Target, the bacterial enamine deaminase RidA: MPWEDQYGYAQAVQVGDTIYVSGQLSHDDKGNMVGPAKLDASGRIADHANMEVQMRQTYANAKKILARFGASLADVVEEVLYVTDMETAFAAAGPVRKEAYGSQKPKVASTILVTPRLALPTQLIEIKFVAKV

Starting binder, an antibody Fv: VH: DVQLQESGPSLVKPSQTLSLTCSVTGDSEFFPYWSWIRKFPGNRLEYMGYVFSDDSSYYNPSLKSRISITRDTSKNQYYLDLNSVTTEDTATYYCANLVYGYWGQGTLVTVSA VL: DIVLTQSPATLSVTPGNSVSLSCRASQSVPISLHWYQQKSHESPRLLIKYGKYRVSGIPSRFRGRGRGTRFRLSINSVETEDFGMYFCQQYNNGRYTFGGGTKLEIK

Backbone model:
Amino acid sequence: MPWEDQYGYAQAVQVGDTIYVSGQLSHDDKGNMVGPAKLDASGRIADHANMEVQMRQTYANAKKILARFGASLADVVEEVLYVTDMETAFAAAGPVRKEAYGSQKPKVASTILVTPRLALPTQLIEIKFVAKV
Amino acid sequence: DVQLQESGPSLVKPSQTLSLTCSVTGDSEFFPYWSWIRKFPGNRLEYMGYVFSDDSSYYNPSLKSRISITRDTSKNQYYLDLNSVTTEDTATYYCANLVYGYWGQGTLVTVSA
Amino acid sequence: DIVLTQSPATLSVTPGNSVSLSCRASQSVPISLHWYQQKSHESPRLLIKYGKYRVSGIPSRFRGRGRGTRFRLSINSVETEDFGMYFCQQYNNGRYTFGGGTKLEIK
């Protein structure tokens, strides 16, 4: 498709020295969400227990995408964390981000905010990344 | 899966340096560091410290003058050196990653004359 | 550093009864407190993360609650396999600390 050739990979686009990574979530290699949230009877998120599991997988997926461009999480300069619950997300972000970036003080401009809902009903987190190579 | 194994001497004399090795096998590429923890007789746990792949580190202030944690990335091994040991350093020593809940089996080190 | 104080130091219980273990932090740790079980000659096992979330495979008789500076671990209908040490643990500013532990033993 012409638009696919124009944008490269569906999950990321490189323009010059900058890689714009589409919002990542916790999908596995088969496209299934790792750690889907439990839903209540109305189909809404019942609890946020899997926030940490989804966050870890999201960083792992970003690492895989960046590797396709010869880049790594070390090249990330900006991230935005879209979460469904601040308390569980903030508690997990400290240790998970240090592990993901391999540093006690990740050198990444970071924003975290709460949103009522993400694209999938069981989704707790999505992260947007920008990398410079 | 990730597997951890501590190795080193089970007996060390007072004033010597205690040196232990943590060997990590399996898919550990996402875990750029491992911690050392020890359990004293009487069942108290003490977090000792870690080192990250960027050479950043944390050492428990109570051990800071005596402890060194290093690594050899080519062997996927992490090392604990604890200088000037006394009988108070008798403990079971663990390597672990506390974020993911991976622990080695632990190795008992006795400090005795 | 943040000091975690666990009480009681020893808790004697008859199997089938319920118990509650306490962990108090010297400073607030919002929900960043975790519970471990360690049986004799075994490595610690993570039970509860973030005050209340059971790790996969942990029986439902283990329940955590609390936030800030005061946390509790409850074990409903204690089984013989539950005897051993229980530790709370926190993470703050790249620093991990453990509580002094509670020994759960048969009455």
């Amino acid at each position: 498709m012409p638009w696919e050739d124009q944008y490269g990979y569906a999950q990321a686009v490189q323009v010059g020295d900058t890689i714009y990574v589409s919002g990542q979530l916790s999908h596995d290699d088969k496209g299934n969400m790792v750690g889907p949230a439990k839903l209540d009877a109305s189909g809404r998120i019942a609890d946020h227990a899997n926030m940490e599991v989804q966050m870890r997988q999201t960083y792992a997926n970003a690492k895989k995408i960046l590797a396709r461009f010869g880049a790594s999480l070390a090249d990330v300069v900006e991230e935005v964390l879209y979460v469904t619950d601040m308390e569980t997300a903030f508690a997990a972000a400290g240790p998970v981000r240090k592990e993901a970036y391999g540093s006690q003080k990740p050198k990444v401009a970071s924003t975290i905010l709460v949103t009522p809902r993400l694209a999938l009903p069981t989704q707790l987190i999505e992260i947007k990344f920008v990398a410079k190579v | 899966d990730v597997q951890l194994q501590e190795s080193g001497p089970s007996l060390v004399k007072p004033s010597q340096t205690l040196s232990l090795t943590c060997s990590v096998t399996g898919d550990s590429e996402f875990f750029p560091y491992w911690s050392w923890i020890r359990k004293f007789p009487g069942n108290r746990l003490e977090y000792m410290g870690y080192v990250f792949s960027d050479d950043s580190s944390y050492y428990n202030p109570s051990l800071k003058s005596r402890i060194s944690i290093t690594r050899d990335t080519s062997k996927n091994q992490y090392y604990l050196d604890l200088n000037s040991v006394t009988t108070e350093d008798t403990a079971t020593y663990y390597c672990a990653n506390l974020v993911y809940g991976y622990w080695g089996q632990g190795t008992l080190v006795t400090v005795s004359a | 550093d943040i000091v975690l104080t666990q009480s009681p130091a020893t808790l004697s219980v008859t199997p089938g009864n319920s118990v509650s273990l306490s962990c108090r932090a010297s400073q607030s740790v919002p929900i960043s407190l975790h519970w471990y079980q360690q049986k004799s000659h075994e490595s610690p096992r993570l039970l509860i993360k973030y005050g209340k979330y059971r790790v996969s495979g942990i029986p439902s008789r283990f329940r955590g609650r609390g936030r800030g500076t005061r946390f509790r671990l409850s074990i409903n209908s204690v089984e013989t396999e539950d005897f051993g040490m229980y530790f709370c643990q926190q993470y703050n500013n790249g620093r991990y600390t453990f509580g002094g532990g509670t020994k759960l033993e048969i009455k």

The site combines a helical surface of RidA with the loops around Ala49 and from Gly102 to Gln104. The binder's heavy chain (HC) reaches target Glu99 with CDR-H1 and CDR-H3, and covers the Gly102 to Gln104 loop with CDR-H2. The light chain (LC) lies along target residues from Glu87 to Lys98, and its framework supplies salt bridges from LC Lys49 to target Glu52 and from LC Arg67 to target Glu87.

Binder positions are marked HC or LC, and unmarked ones belong to the target. Numbering runs sequentially along each chain and follows no antibody scheme. Each variant is compared with the baseline, the best design up to that point. All structures and binding outcomes here are computed predictions, with no measurements behind them.

The first variant changes LC Tyr91 to Arg, and it is predicted to be a far weaker binder than the starting design. In CDR-L3, the tyrosine rests against Pro95 and hydrogen bonds to Lys98. The variant cannot be placed reliably on the target, so its contacts are unknown. Losing the ring and bringing a positive charge near Lys98 are both plausible costs.

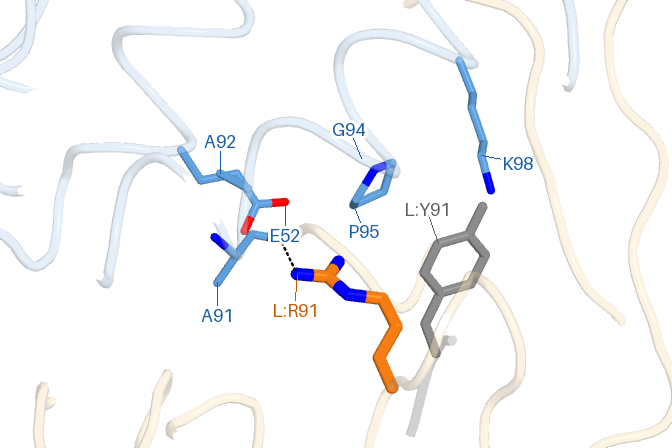
LC Tyr91 to Arg near target Pro95 and Lys98, with the old side chain in gray, the new one in orange and target residues in blue. Dashes in these pictures mark polar contacts in a single prediction; some don't hold up in repeat predictions, and the text doesn't count them.

Once LC Ile31 is changed to His and LC Ser32 to Thr, the binder is expected to grip RidA far more loosely. These CDR-L1 residues face a helix, where the isoleucine fits against Glu87, Thr88 and Ala91 and the serine just grazes Ala91. No dependable bound structure emerges. A polar ring and an extra methyl group may fit this surface poorly, but their effects cannot be separated.

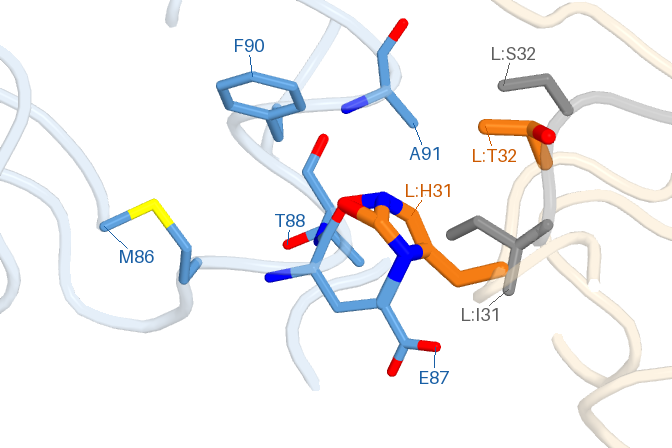
LC Ile31 to His and LC Ser32 to Thr, beside target Glu87, Thr88 and Ala91.

The predicted effect of HC Ser56 to Tyr together with LC Tyr53 to Val is strongly detrimental. In the baseline, the CDR-H2 serine touches Gln104, and the CDR-L2 tyrosine lies against Ala49 and Thr88. The pair adds bulk at one contact and removes it at another. The variant's position on the target is too uncertain to show which matters.

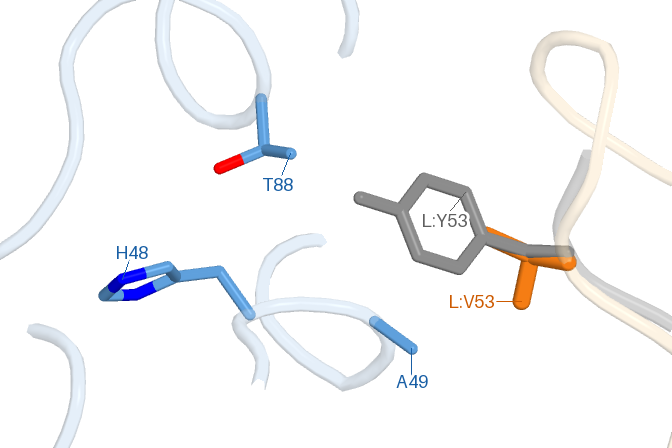
LC Tyr53 to Val, with target His48, Ala49 and Thr88.

After HC Asp54 is changed to Val, modelled binding deteriorates sharply. This CDR-H2 aspartate sits against Ser103 and hydrogen bonds to it. A valine side chain cannot make that bond, which may explain the loss, although there is no trustworthy model of the new interface.

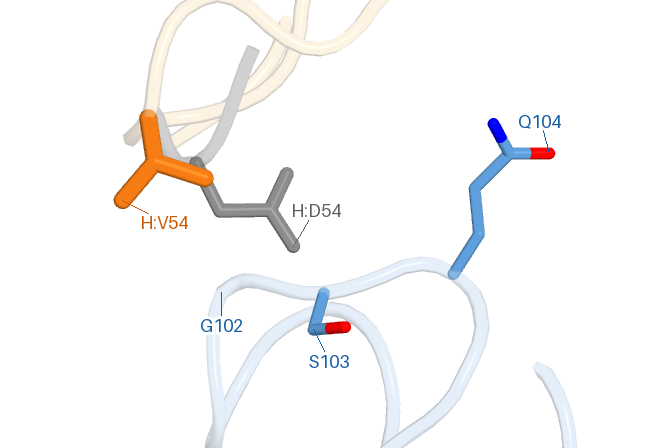
HC Asp54 to Val, laid onto the earlier design's pose, with target Gly102, Ser103 and Gln104.

HC Asn97 to Gly combined with LC Tyr91 to Lys is computed to be a large impairment. Glycine removes the CDR-H3 amide that hydrogen bonds to Glu99, while lysine replaces the ring on Pro95 with a positive charge near Lys98. The bound arrangement is unresolved. The result resembles that of arginine at LC 91, but either change could contribute.

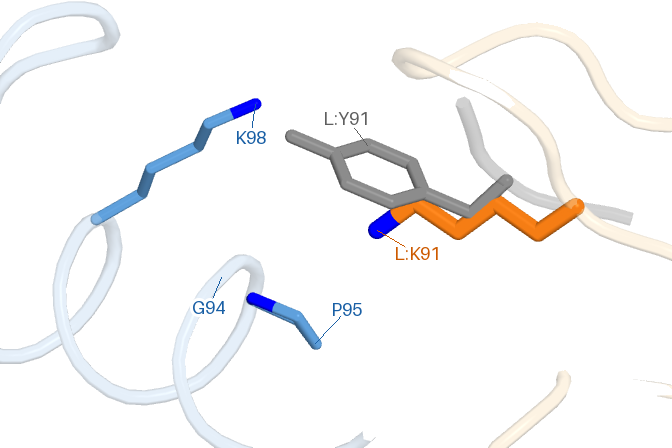
LC Tyr91 to Lys, with target Gly94, Pro95 and Lys98.

The variant with HC Ser57 to Thr and HC Val99 to Leu far outperforms the baseline in predicted binding. Threonine keeps the serine's backbone hydrogen bond to Gln104. In CDR-H3, valine touches Glu99 and bonds to Arg56 through its backbone; leucine loses that bond but nestles among Glu52, Arg56, Pro95, Val96 and Glu99. Elsewhere, LC Tyr53 gains contact with His48, and HC Tyr50 loses its hydrogen bond to Gln104. The leucine's longer reach could explain the gain, though neither change is tested alone. Both enter the baseline.

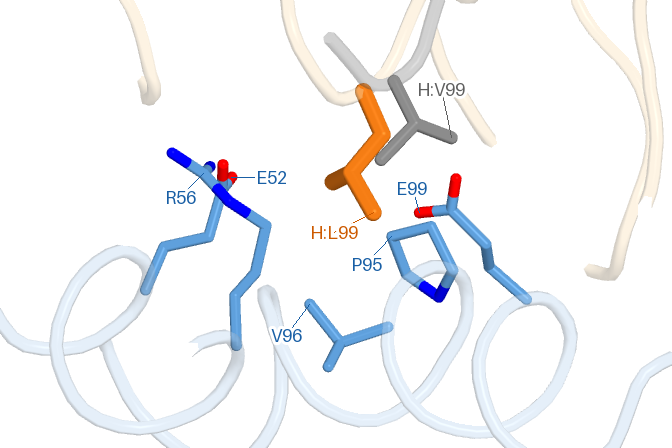
HC Val99 to Leu, among target Glu52, Arg56, Pro95, Val96 and Glu99.

Built from this baseline, the HC Phe31 to Tyr variant is predicted to be neither stronger nor weaker. Either ring in this CDR-H1 position only skims Glu99, so the added hydroxyl seems to have little to offer. HC Asp54 loses its contacts with Ser103, at no evident net cost. The phenylalanine stays.

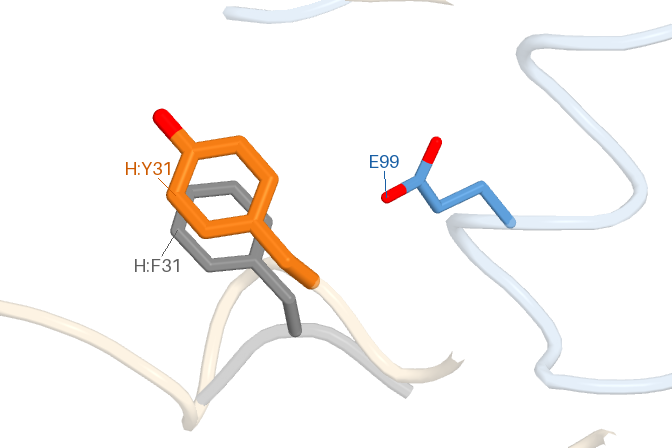
HC Phe31 to Tyr, near target Glu99.

With HC Pro32 changed to Leu, the binder is expected to hold the target much more loosely. The CDR-H1 proline touches Glu99 and Gly102, whereas leucine keeps only Glu99. HC Tyr50 also parts from Gln104, and HC Asp54 from Ser103. The branched hydrophobic side chain may disturb how the heavy chain seats on the target loop.

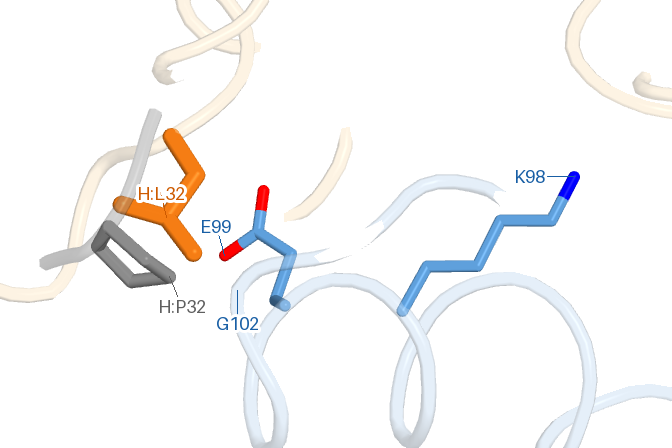
HC Pro32 to Leu, with target Lys98, Glu99 and Gly102.

The computed effect of HC Tyr50 to His on binding is favorable. The CDR-H2 tyrosine now merely leans on Gln104, while histidine hydrogen bonds to it, suggesting that the smaller polar ring better suits the glutamine. HC Ser56 gains a bond to the Gln104 backbone, HC Thr57 loses its backbone bond to that residue, and LC Tyr91 loses contact with target Gly94. The histidine is carried forward.

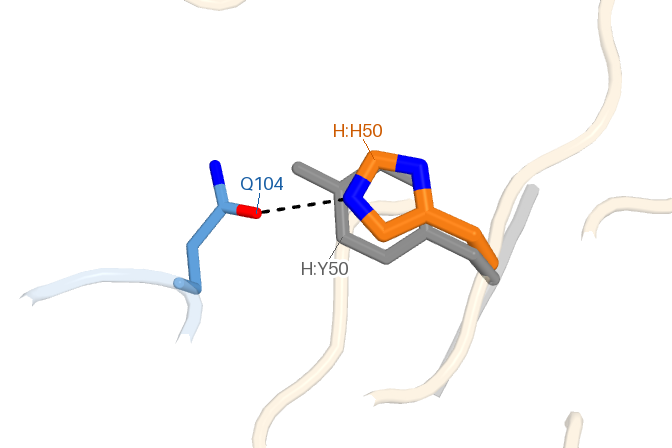
HC Tyr50 to His, beside target Gln104.

Predicted binding after HC Phe31 is changed to Leu remains comparable. Leucine, like phenylalanine, hardly reaches Glu99, and a hydrogen bond from HC Tyr100 to Arg56 disappears without an apparent penalty. Together with the tyrosine result, this suggests a peripheral position. The baseline is unchanged.

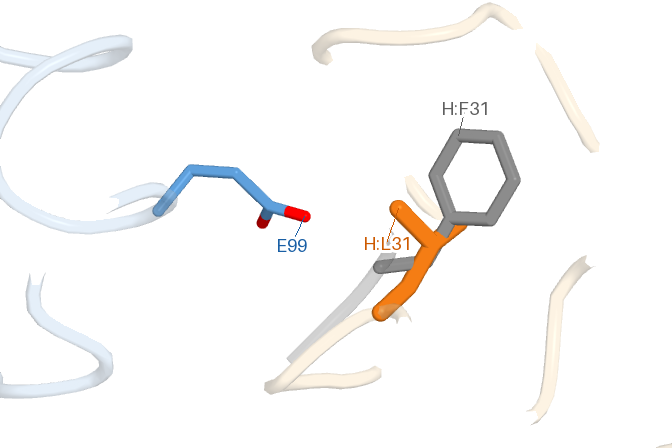
HC Phe31 to Leu, near target Glu99.

HC Pro32 to Asn is a predicted improvement. In the current baseline, proline contacts only Glu99. Asparagine touches both Glu99 and Gly102, bonds to Glu99 through its own backbone, and uses its side chain to bond to the Glu99 backbone. Proline has neither a backbone NH nor a polar side chain, so the added bonding capacity is a likely reason. Nearby, HC Ser53 now bonds to the Gly102 backbone through its main chain instead of its side chain. LC Tyr91 regains target Gly94 but loses its bond to Lys98, and HC Tyr100 loses its bond to Arg56. This variant becomes the baseline.

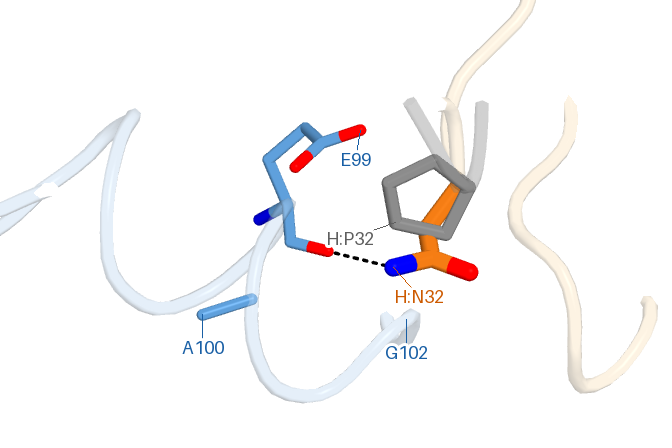
HC Pro32 to Asn, with target Glu99, Ala100 and Gly102.

The LC Gly94 to Ala variant underperforms the baseline in modelled binding. The CDR-L3 glycine lies at the fringe of Lys98 and Gln104. Alanine makes fuller contact with Lys98, and LC Tyr91 recovers its hydrogen bond to that lysine. These gains do not explain the decline; the loop may need glycine's backbone freedom.

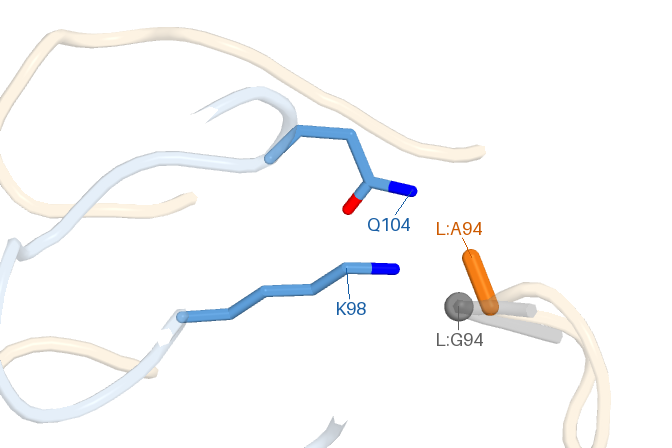
LC Gly94 to Ala, with target Lys98 and Gln104.

The next variant changes HC Leu99 to Asn and is predicted to bind about as strongly as the baseline. Leucine's contacts with Glu52, Arg56 and Val96 give way to a backbone hydrogen bond to Arg56 and a side-chain bond to Glu99, which both residues touch. HC Asn97 also gains a bond to Glu99, HC Ser53 settles against Gly102, and HC Ser56 sits less closely on Gln104. Polar bonding appears to offset the lost packing. Leucine is retained.

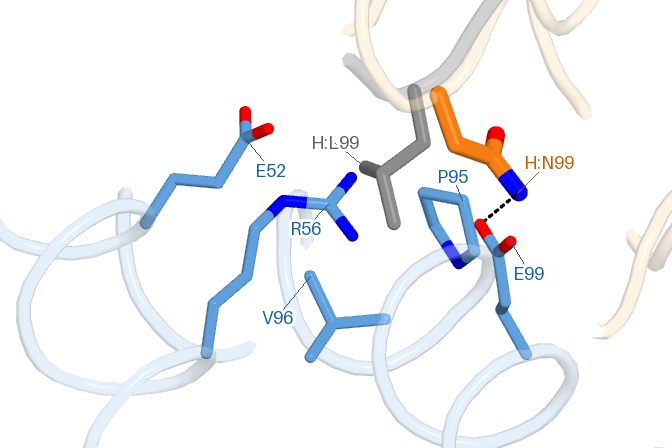
HC Leu99 to Asn, among target Glu52, Arg56, Val96 and Glu99.

Once HC Asn97 is changed to His, the expected grip is about as tight as before. The asparagine makes only marginal contact with Glu99 in this baseline. Histidine hydrogen bonds to it, and LC Tyr91 gains a bond to the backbone of target Gly94. The contacts do not show why these bonds bring no benefit, and the change is not kept.

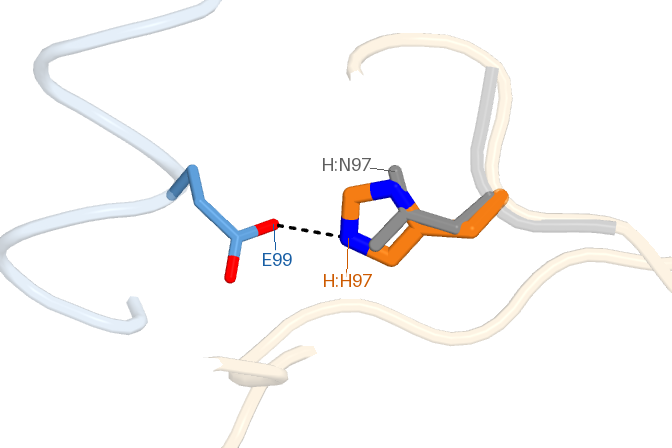
HC Asn97 to His, beside target Glu99.

The effect of HC Tyr33 to Ser on binding is predicted to be favorable. By this point the CDR-H1 tyrosine rests on Glu99 without hydrogen bonding to it. Serine bonds to Glu99 through both backbone and hydroxyl, and HC Asn97 recovers its own bond there, while HC Ser56 loses some contact with Gln104. The smaller residue probably lets polar groups gather around the glutamate. The serine joins the baseline.

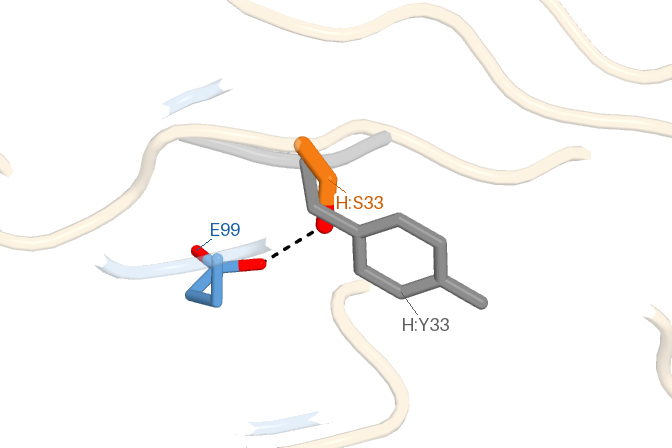
HC Tyr33 to Ser, beside target Glu99.

After HC Asn32 is changed to Arg, computed binding remains comparable. Arginine keeps the backbone hydrogen bond to Glu99 and still touches Glu99 and Gly102. It gives up the side-chain bond and brings its charge near the similarly charged Lys63, while HC Leu99 loses contact with Glu52. The asparagine's side-chain bond therefore seems dispensable, though asparagine stays in the baseline.

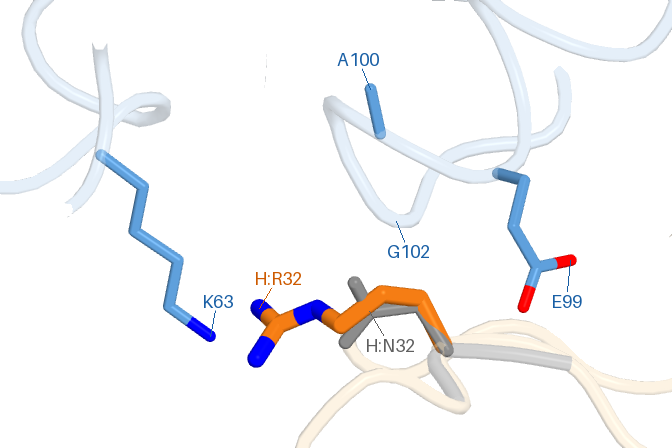
HC Asn32 to Arg, with target Lys63, Glu99 and Gly102.

LC Tyr53 to Val on its own is predicted to be a wash. Valine still touches Ala49 but no longer reaches Thr88, so that contact appears to matter little. This points to HC Ser56 to Tyr as the likelier cause of the earlier paired loss, although the baseline has since changed. The tyrosine is retained at LC 53.

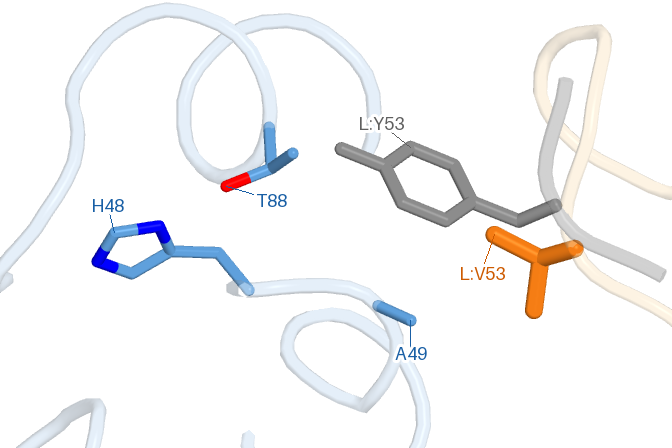
LC Tyr53 to Val, near target His48, Ala49 and Thr88.

The best design overall carries HC Pro32 to Asn, HC Tyr33 to Ser, HC Tyr50 to His, HC Ser57 to Thr and HC Val99 to Leu, with the light chain unchanged. It is predicted to bind far better than the start, and its interface is modelled with confidence.

Final binder: VH: DVQLQESGPSLVKPSQTLSLTCSVTGDSEFFNSWSWIRKFPGNRLEYMGHVFSDDSTYYNPSLKSRISITRDTSKNQYYLDLNSVTTEDTATYYCANLLYGYWGQGTLVTVSA VL: DIVLTQSPATLSVTPGNSVSLSCRASQSVPISLHWYQQKSHESPRLLIKYGKYRVSGIPSRFRGRGRGTRFRLSINSVETEDFGMYFCQQYNNGRYTFGGGTKLEIK

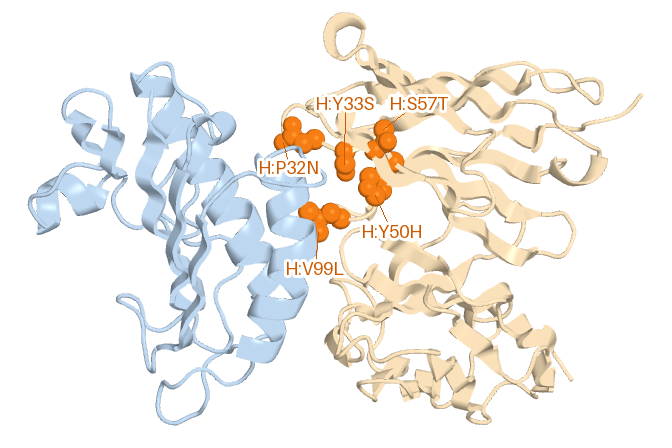
The final complex, with RidA in pale blue, the binder in pale orange and the side chains that differ from the start as orange spheres.

The predictions favor a binder that surrounds target Glu99 with hydrogen bonding groups, here HC Asn32, HC Ser33 and HC Asn97. At HC 33, a small polar residue does better than tyrosine. At HC 32, asparagine and arginine both serve, proline is poorer and leucine is best avoided. Histidine is tolerated at HC 97, and HC 99 can work through either leucine's packing or asparagine's polar bonds.

Along the Gly102 to Gln104 loop, the models favor compact polar side chains, namely HC His50, HC Asp54 and probably HC Ser56, around the ring of HC Phe52, which covers the loop but is never varied. Valine at HC 54 is strongly disfavored.

On the light chain, the predictions favor keeping the aromatic LC Tyr91 against Pro95, glycine at LC 94, and the pair of LC Ile31 and LC Ser32 beside the helix. A positive charge at LC 91, close to target Lys98, is best avoided. The framework salt bridges to Glu52 and Glu87 and the bond from LC Tyr50 to Glu52 remain in the final model but are untested, while HC 31 and LC 53 accept the replacements tried with little predicted effect on binding.